# An antibody Fv against a phosphopantetheine-containing protein

The target is a phosphopantetheine-containing protein from Enterobacterales.

Target sequence: MSEVIKSEIYSIVCEMLCDAKDLEPETLSEDLPLKSLKLDSLDYVELMVLVKREFDISLSADMFIEHPDMTLGEMCQMLEALR

Starting Fv, numbered sequentially along each chain: VH: EVQLVESGAEVKKPGASVKVSCKASGYTFTKYFITWVRQAPGQGLEWMGWISADSGITNYAQRLQGRVTMTTDTSTSTAYMELRSLRSDDTAVYYCARGFREYRGTGGVSFDPWGQGTLVTVSS VL: DIQMTQSPSSLSASVGDRVTITCRASQSIFVLLNWYQQKPGKAPKLLISADGSRASGVPSRFSGSGSGTDFTLTISSLQPDDFATYYCQQLFLTYFTFGQGTKLEIK

Predicted structure:
Amino acid sequence: MSEVIKSEIYSIVCEMLCDAKDLEPETLSEDLPLKSLKLDSLDYVELMVLVKREFDISLSADMFIEHPDMTLGEMCQMLEALR
Amino acid sequence: EVQLVESGAEVKKPGASVKVSCKASGYTFTKYFITWVRQAPGQGLEWMGWISADSGITNYAQRLQGRVTMTTDTSTSTAYMELRSLRSDDTAVYYCARGFREYRGTGGVSFDPWGQGTLVTVSS
Amino acid sequence: DIQMTQSPSSLSASVGDRVTITCRASQSIFVLLNWYQQKPGKAPKLLISADGSRASGVPSRFSGSGSGTDFTLTISSLQPDDFATYYCQQLFLTYFTFGQGTKLEIK
């Protein structure tokens, strides 16, 4: 089991995604490509606000431009490194 | 009626700062972001950034990073935009607009309504 | 930043004409695109929201269409009140970018 699944960042991000996209928690995994969630601009803004508020992380939209095939786990690992 | 009313026109010298206010009424101020857009004479619209009225979190256009500060005062339902180190090419009308909703499920992604605009003239 | 290119930059037309204005994004990441109308000396007004709906008070002769990188604003029968400058706005991730505008003038 990957260390990222146990992280507070992963837990809170997954909660936001489930609420935003009306998903069950079982549909999310660390290997899930973010692009498969079909996030729109409001979802990205909400994520940016969430990680700043909860973890004081300044998330740049450039992360998503530079890593278009990034998985949910990979994103959370990158966020953890930015704490 | 939802309204955004901006502060009056300003004349500034290069190197100065300007702070434009935007007073909101007719809606719950903390439910929407505030966005700022400027328009130089004879030019198109340039997005400057947005601010979450609820959390104070901001996102600025890259060209303005380091020179712009956006804030809100939720007790007065007022947003502020400060632009520092003014140059002559900062001469423009500065608009505030109600942006997208803080909470969405209805897809409020457009800027509506807009303030009346604040002319800022930067001249020697 | 994403580049938005509007075509044409200006257009002369007569009352009653069908008018088409296009907006092309440099990337196809989002389908969220708004249209605004601006008259001289006035703030822009929302015309068409990203979900394709017209803003309050916008006549049915205005419609928006498109997806991917190509978006179109259509005025089915031009009226005197429609002579203005039109802007598209693309929402790309957390950045919002306007097209350069299309000035619609009376012929």

All structures and changes in binding described here are a computational model's predictions, not measurements.

## The patch around target V45

The first mutant is heavy T58I + heavy F100I + light T94R. Heavy T58 grazes target M48, heavy F100 rests on L42 and V45, and light T94 meets Y44, V45 and M48. The mutant is a poorer predicted binder and cannot be placed reliably. Arginine may suit this nonpolar patch badly, but the replacements cannot be judged separately.

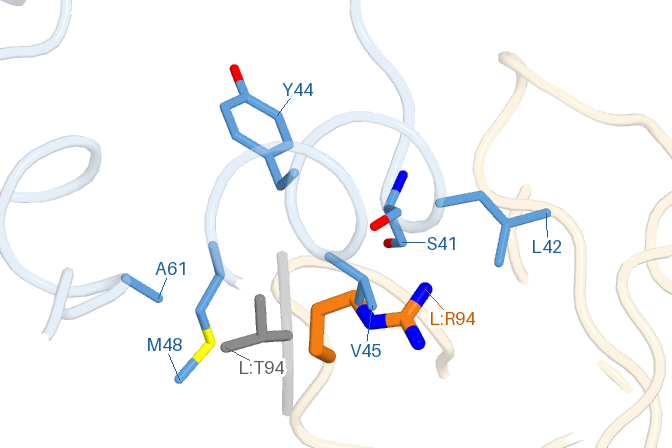
Light T94R, laid onto the earlier pose near target Y44, V45 and M48, with the old side chain gray, the new one orange and target residues blue. In every panel, a dashed line is a polar contact in that particular model; a bond that most other predictions lack is treated as absent in the text.

Heavy F100L + heavy G108L + light T94S changes two of the same positions, plus a glycine that brushes target L42. The combination is predicted to be harmful. Again no dependable pose emerges; smaller side chains may cover V45 less well.

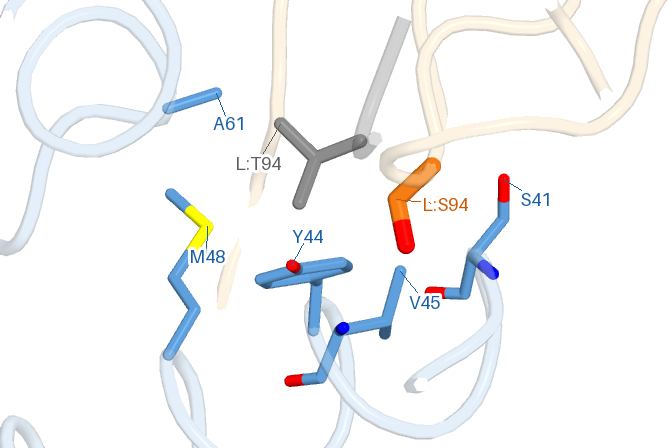
Light T94S, laid onto the earlier pose near target Y44, V45 and M48.

Heavy W50L replaces a tryptophan lying against target V45 and M48. This alone gives a poorer predicted binder, with an uncertain pose. Leucine probably cannot match the broad ring's coverage.

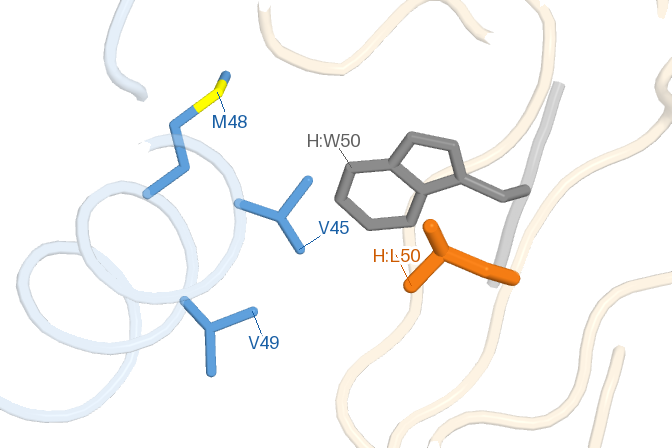
Heavy W50L beside target V45, M48 and V49.

## The light chain near target D40 and S41

In heavy G105S + light L32E, the glycine has no lasting target contact, while the leucine touches D40 and S41. The mutant is a better predicted binder and becomes the parent sequence. Heavy S105 stays free, and heavy F33 loses target V49. Light E32 hydrogen-bonds to the side chain and backbone of S41, which may outweigh the like charge of nearby D40, although neither replacement is tested alone.

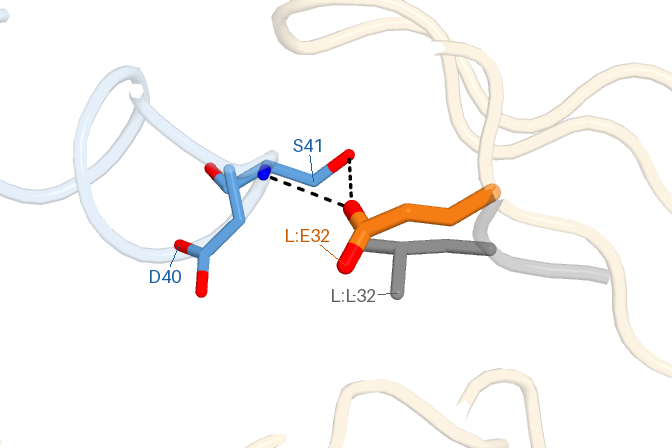
Light L32E beside target D40 and S41.

Light I29D alters a residue with no persistent target contact. It is predicted to be helpful and is carried forward. The aspartate finds no steady partner either, though heavy F33 regains V49. The contacts offer no direct explanation.

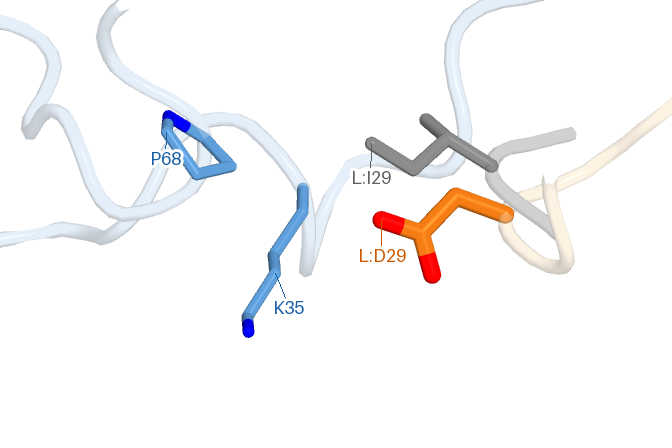
Light I29D with target K35 and P68.

Next comes light F30P + light F96N. F30 now lies along target K38, L39 and D40, and F96 skims S41 and V45. Predicted binding is poorer. Neither new residue holds the target, and light E32 loses its hydrogen bond to the S41 backbone, suggesting that one or both rings help seat the light chain.

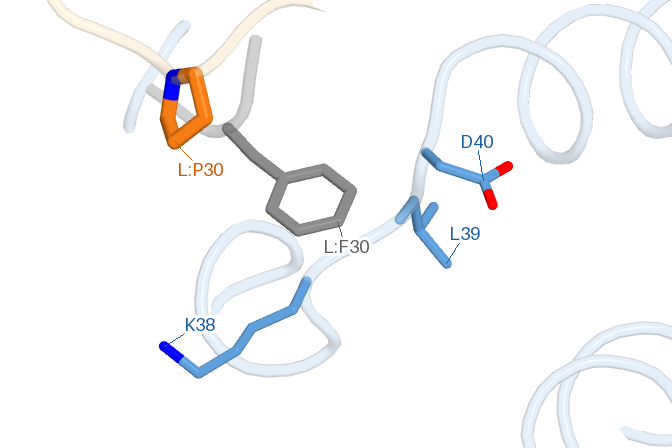
Light F30P near target K38, L39 and D40.

Light F30I + light L93R changes the same F30 and a leucine nestled among target Y44, A61, F64 and I65. The result is a much poorer predicted binder. Light I30 keeps only K38. Light R93 hydrogen-bonds to S41, Y44 and F64 but gives up A61 and I65, while light E32 loses a bond to S41. New polar contacts apparently fail to repay the lost packing.

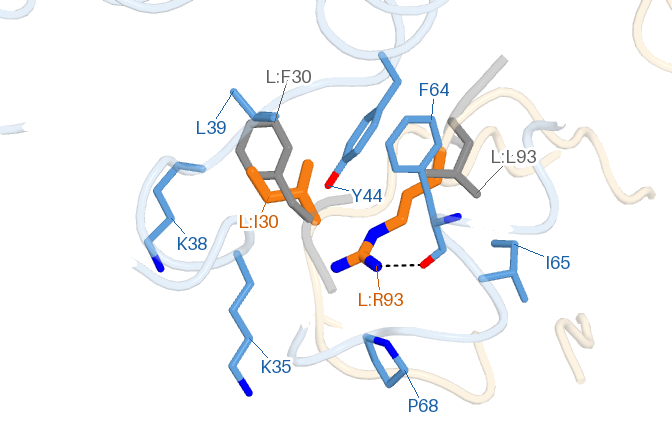
Light L93R and light F30I with target K38, Y44, F64 and I65.

## Target M48 and V45

Heavy N59P + light T94H replaces an asparagine against target M48 and the threonine against Y44, V45 and M48. The pair is predicted to be harmful. The proline hardly reaches M48, the histidine misses V45, and light E32 loses its bonds to S41. A poorer local fit may disturb the light chain's seating.

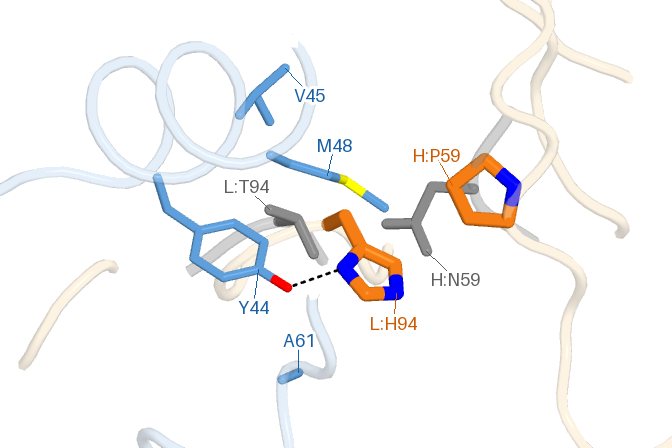
Light T94H and heavy N59P around target Y44, V45 and M48.

Light F96Y adds a hydroxyl to the ring that skims target S41 and V45. It makes a poorer predicted binder. The tyrosine has no lasting contact, and light E32 loses D40 and a bond to S41, so there may be little room for the hydroxyl.

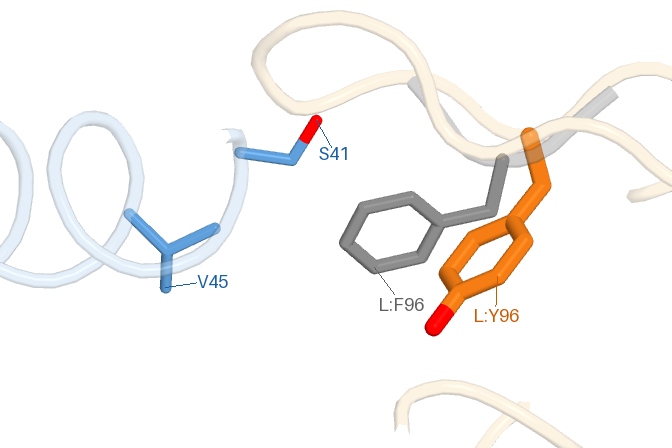
Light F96Y near target S41 and V45.

## Heavy CDR3 and neighbouring light loops

Heavy T106K changes a loop residue that does not steadily touch the target. It is predicted to be harmless, with no real gain, and is not kept. The lysine also stays unengaged, so its charge probably matters little here.

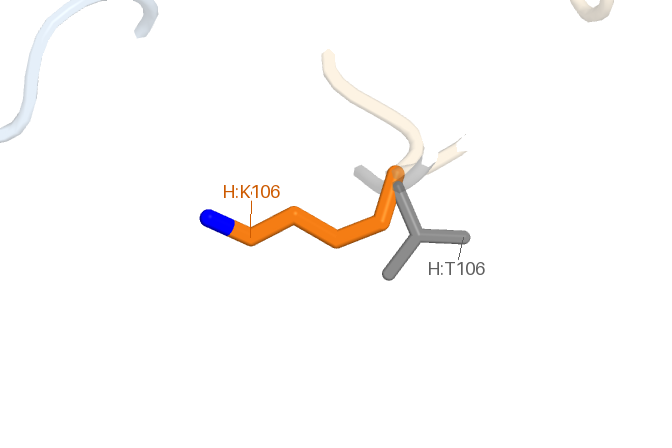
Heavy T106K, with no target residue close enough to draw.

In heavy G107L + heavy V109L + light E32Q, the glycine is free of the target, the valine touches L42, and the glutamate meets D40 and bonds to S41. This mutant is a far poorer predicted binder. Heavy L109 retains L42 and heavy L107 brushes it, but light Q32 merely grazes D40. The missing S41 bonds may contribute, as may stiffening the loop by removing a glycine.

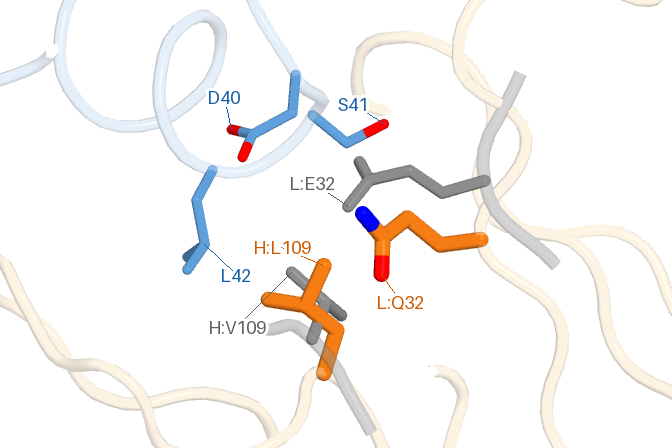
Light E32Q and heavy V109L with target D40, S41 and L42.

Heavy N59P + light F30W + light Y95T replaces residues touching, respectively, target M48, the K38–D40 stretch and A61. It is predicted to be very harmful. The tryptophan reaches L39, D40, Y44 and F64 and bonds through its backbone to S41, but the proline and threonine disengage, and light L93 loses F64. Broader contact at one position seems not to offset losses elsewhere.

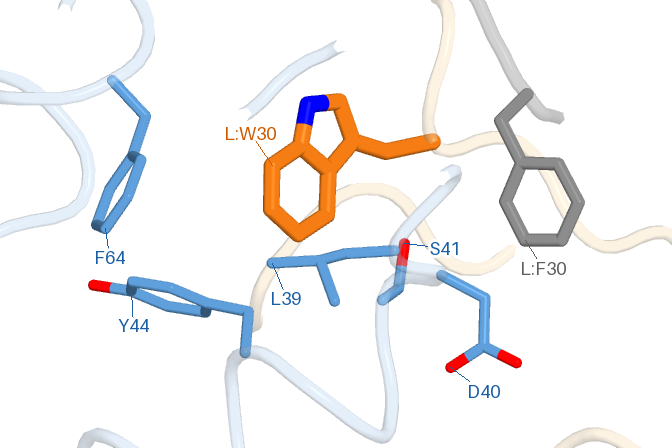
Light F30W near target L39, D40, Y44 and F64, with the old binder laid onto the new pose.

Heavy V109A + light Y95W shrinks a residue on target L42 and enlarges one on A61. The pair is predicted to be harmless but no better, leaving the parent sequence unchanged. Alanine still reaches L42, and tryptophan adds D62 and I65, while light E32 loses D40. Both positions may be tolerant, or their effects may cancel.

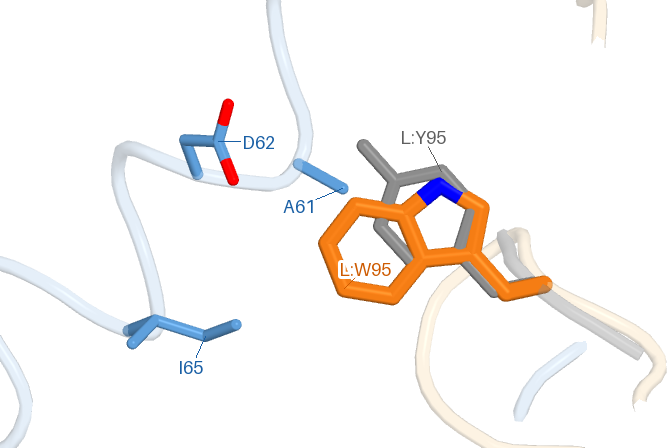
Light Y95W beside target A61, D62 and I65.

## The target face from L42 to I65

In heavy G99I + light L33F + light T94I, only the threonine starts with steady contacts, to target Y44, V45 and M48. The mutant is a much better predicted binder and becomes the parent sequence. Light I94 keeps those partners, heavy I99 brushes L42, and light F33 stays off the target.

The pose also shifts: heavy F33 gains L42 and E46, heavy W50 gains V49, heavy F100 leaves L42 and V45, and light E32 escapes the charge of D40. Isoleucine, branched like threonine but wholly nonpolar, plausibly suits the patch at light 94, though the credit belongs to the set.

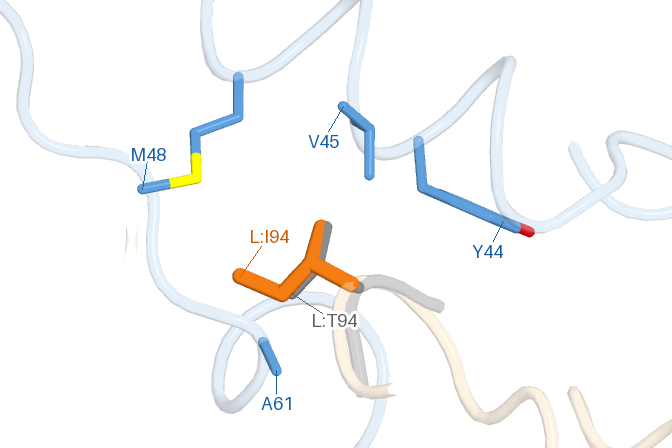
Light T94I against target Y44, V45 and M48.

Heavy F33A + light L93I changes a ring spanning target L42, V45, E46 and V49, and the leucine that contacts Y44, A61, F64 and I65 and bonds through its backbone to S41. The mutant is a poorer predicted binder. Alanine loses all the ring's contacts, and isoleucine drops I65. Reduced nonpolar coverage is the likely cost.

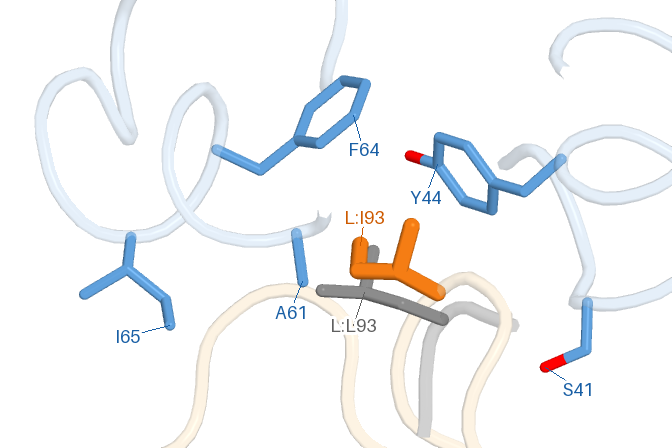
Light L93I with target S41, Y44, A61, F64 and I65.

Heavy Y103S + light E32L + light Y95P replaces residues that now graze target D19, graze D40 and rest on A61, respectively. It is predicted to be strongly harmful. None of the new residues holds the target, and light L93 loses its backbone bond to S41. Proline may distort that light loop, but its share is unknown.

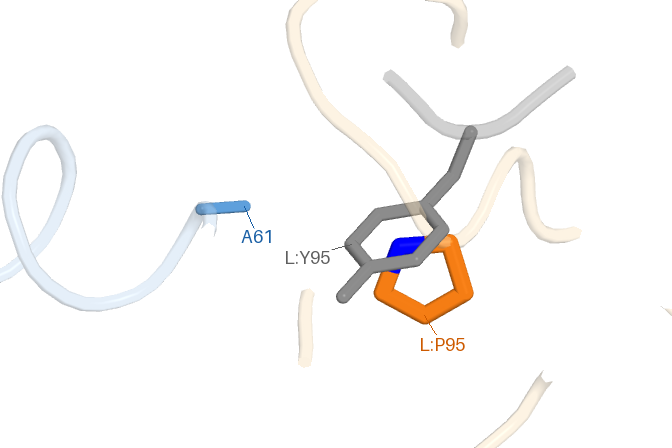
Light Y95P near target A61.

Heavy I99T + heavy Y103F alters residues in faint contact with target L42 and D19. Predicted binding is far poorer. Both contacts vanish, heavy R101 and V109 stop resting against D40, and light D29 loses a salt bridge it has by now formed with K35. These positions may matter chiefly by shaping heavy CDR3.

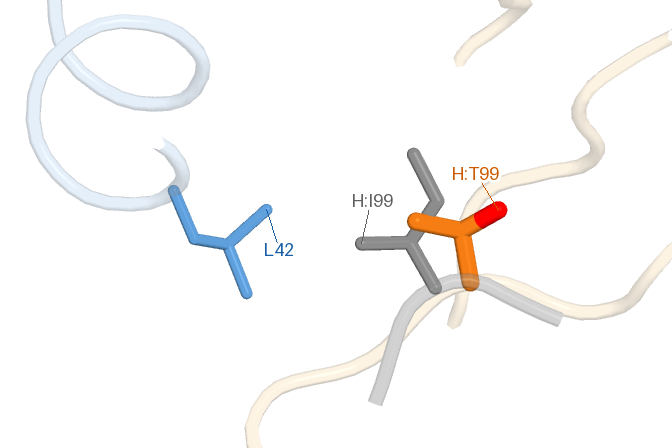
Heavy I99T near target L42.

## The assembled interface

The best design carries heavy G99I + heavy G105S + light I29D + light L32E + light L33F + light T94I. It is a far better predicted binder than the starting Fv, with a confidently modelled interface.

Final sequence: VH: EVQLVESGAEVKKPGASVKVSCKASGYTFTKYFITWVRQAPGQGLEWMGWISADSGITNYAQRLQGRVTMTTDTSTSTAYMELRSLRSDDTAVYYCARIFREYRSTGGVSFDPWGQGTLVTVSS VL: DIQMTQSPSSLSASVGDRVTITCRASQSDFVEFNWYQQKPGKAPKLLISADGSRASGVPSRFSGSGSGTDFTLTISSLQPDDFATYYCQQLFLIYFTFGQGTKLEIK

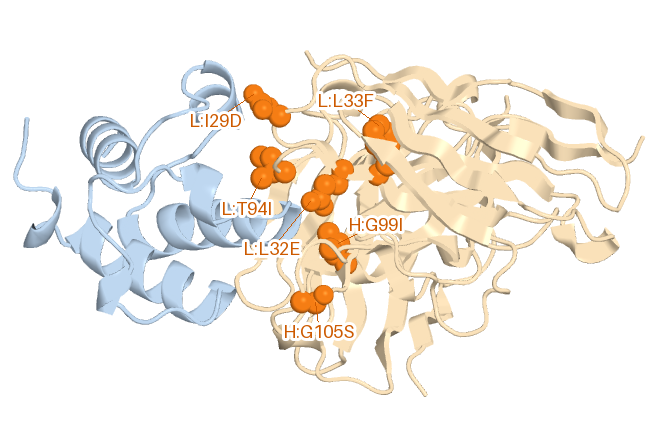
The final complex, with the target pale blue, the binder pale orange and side chains that differ from the start as orange spheres.

The predictions favor nonpolar coverage of the target's helices. Heavy F33 and W50 supply aromatic rings over L42, V45, M48 and V49, flanked by heavy I57 and N59. Light I94 covers Y44, V45 and M48. Light L93 fits among Y44, A61, F64 and I65 while its backbone bonds to S41, with aromatic support from light F30, F92, Y95 and F96.

Complementary charges surround this core: heavy R101 pairs with target D40 and D43, heavy R104 with D19 and D22, and light D29 with K35. The favored design also retains heavy I99, heavy Y103 and light E32, despite their faint final contacts.

The single replacements argue against leucine at heavy 50 and tyrosine at light 96. Less certainly, the combinations argue against arginine at light 93 or 94, removing the ring at heavy 33, and proline at heavy 59, light 30 or light 95. Extra contacts alone are a weak guide, since several mutants gain them without better predicted binding.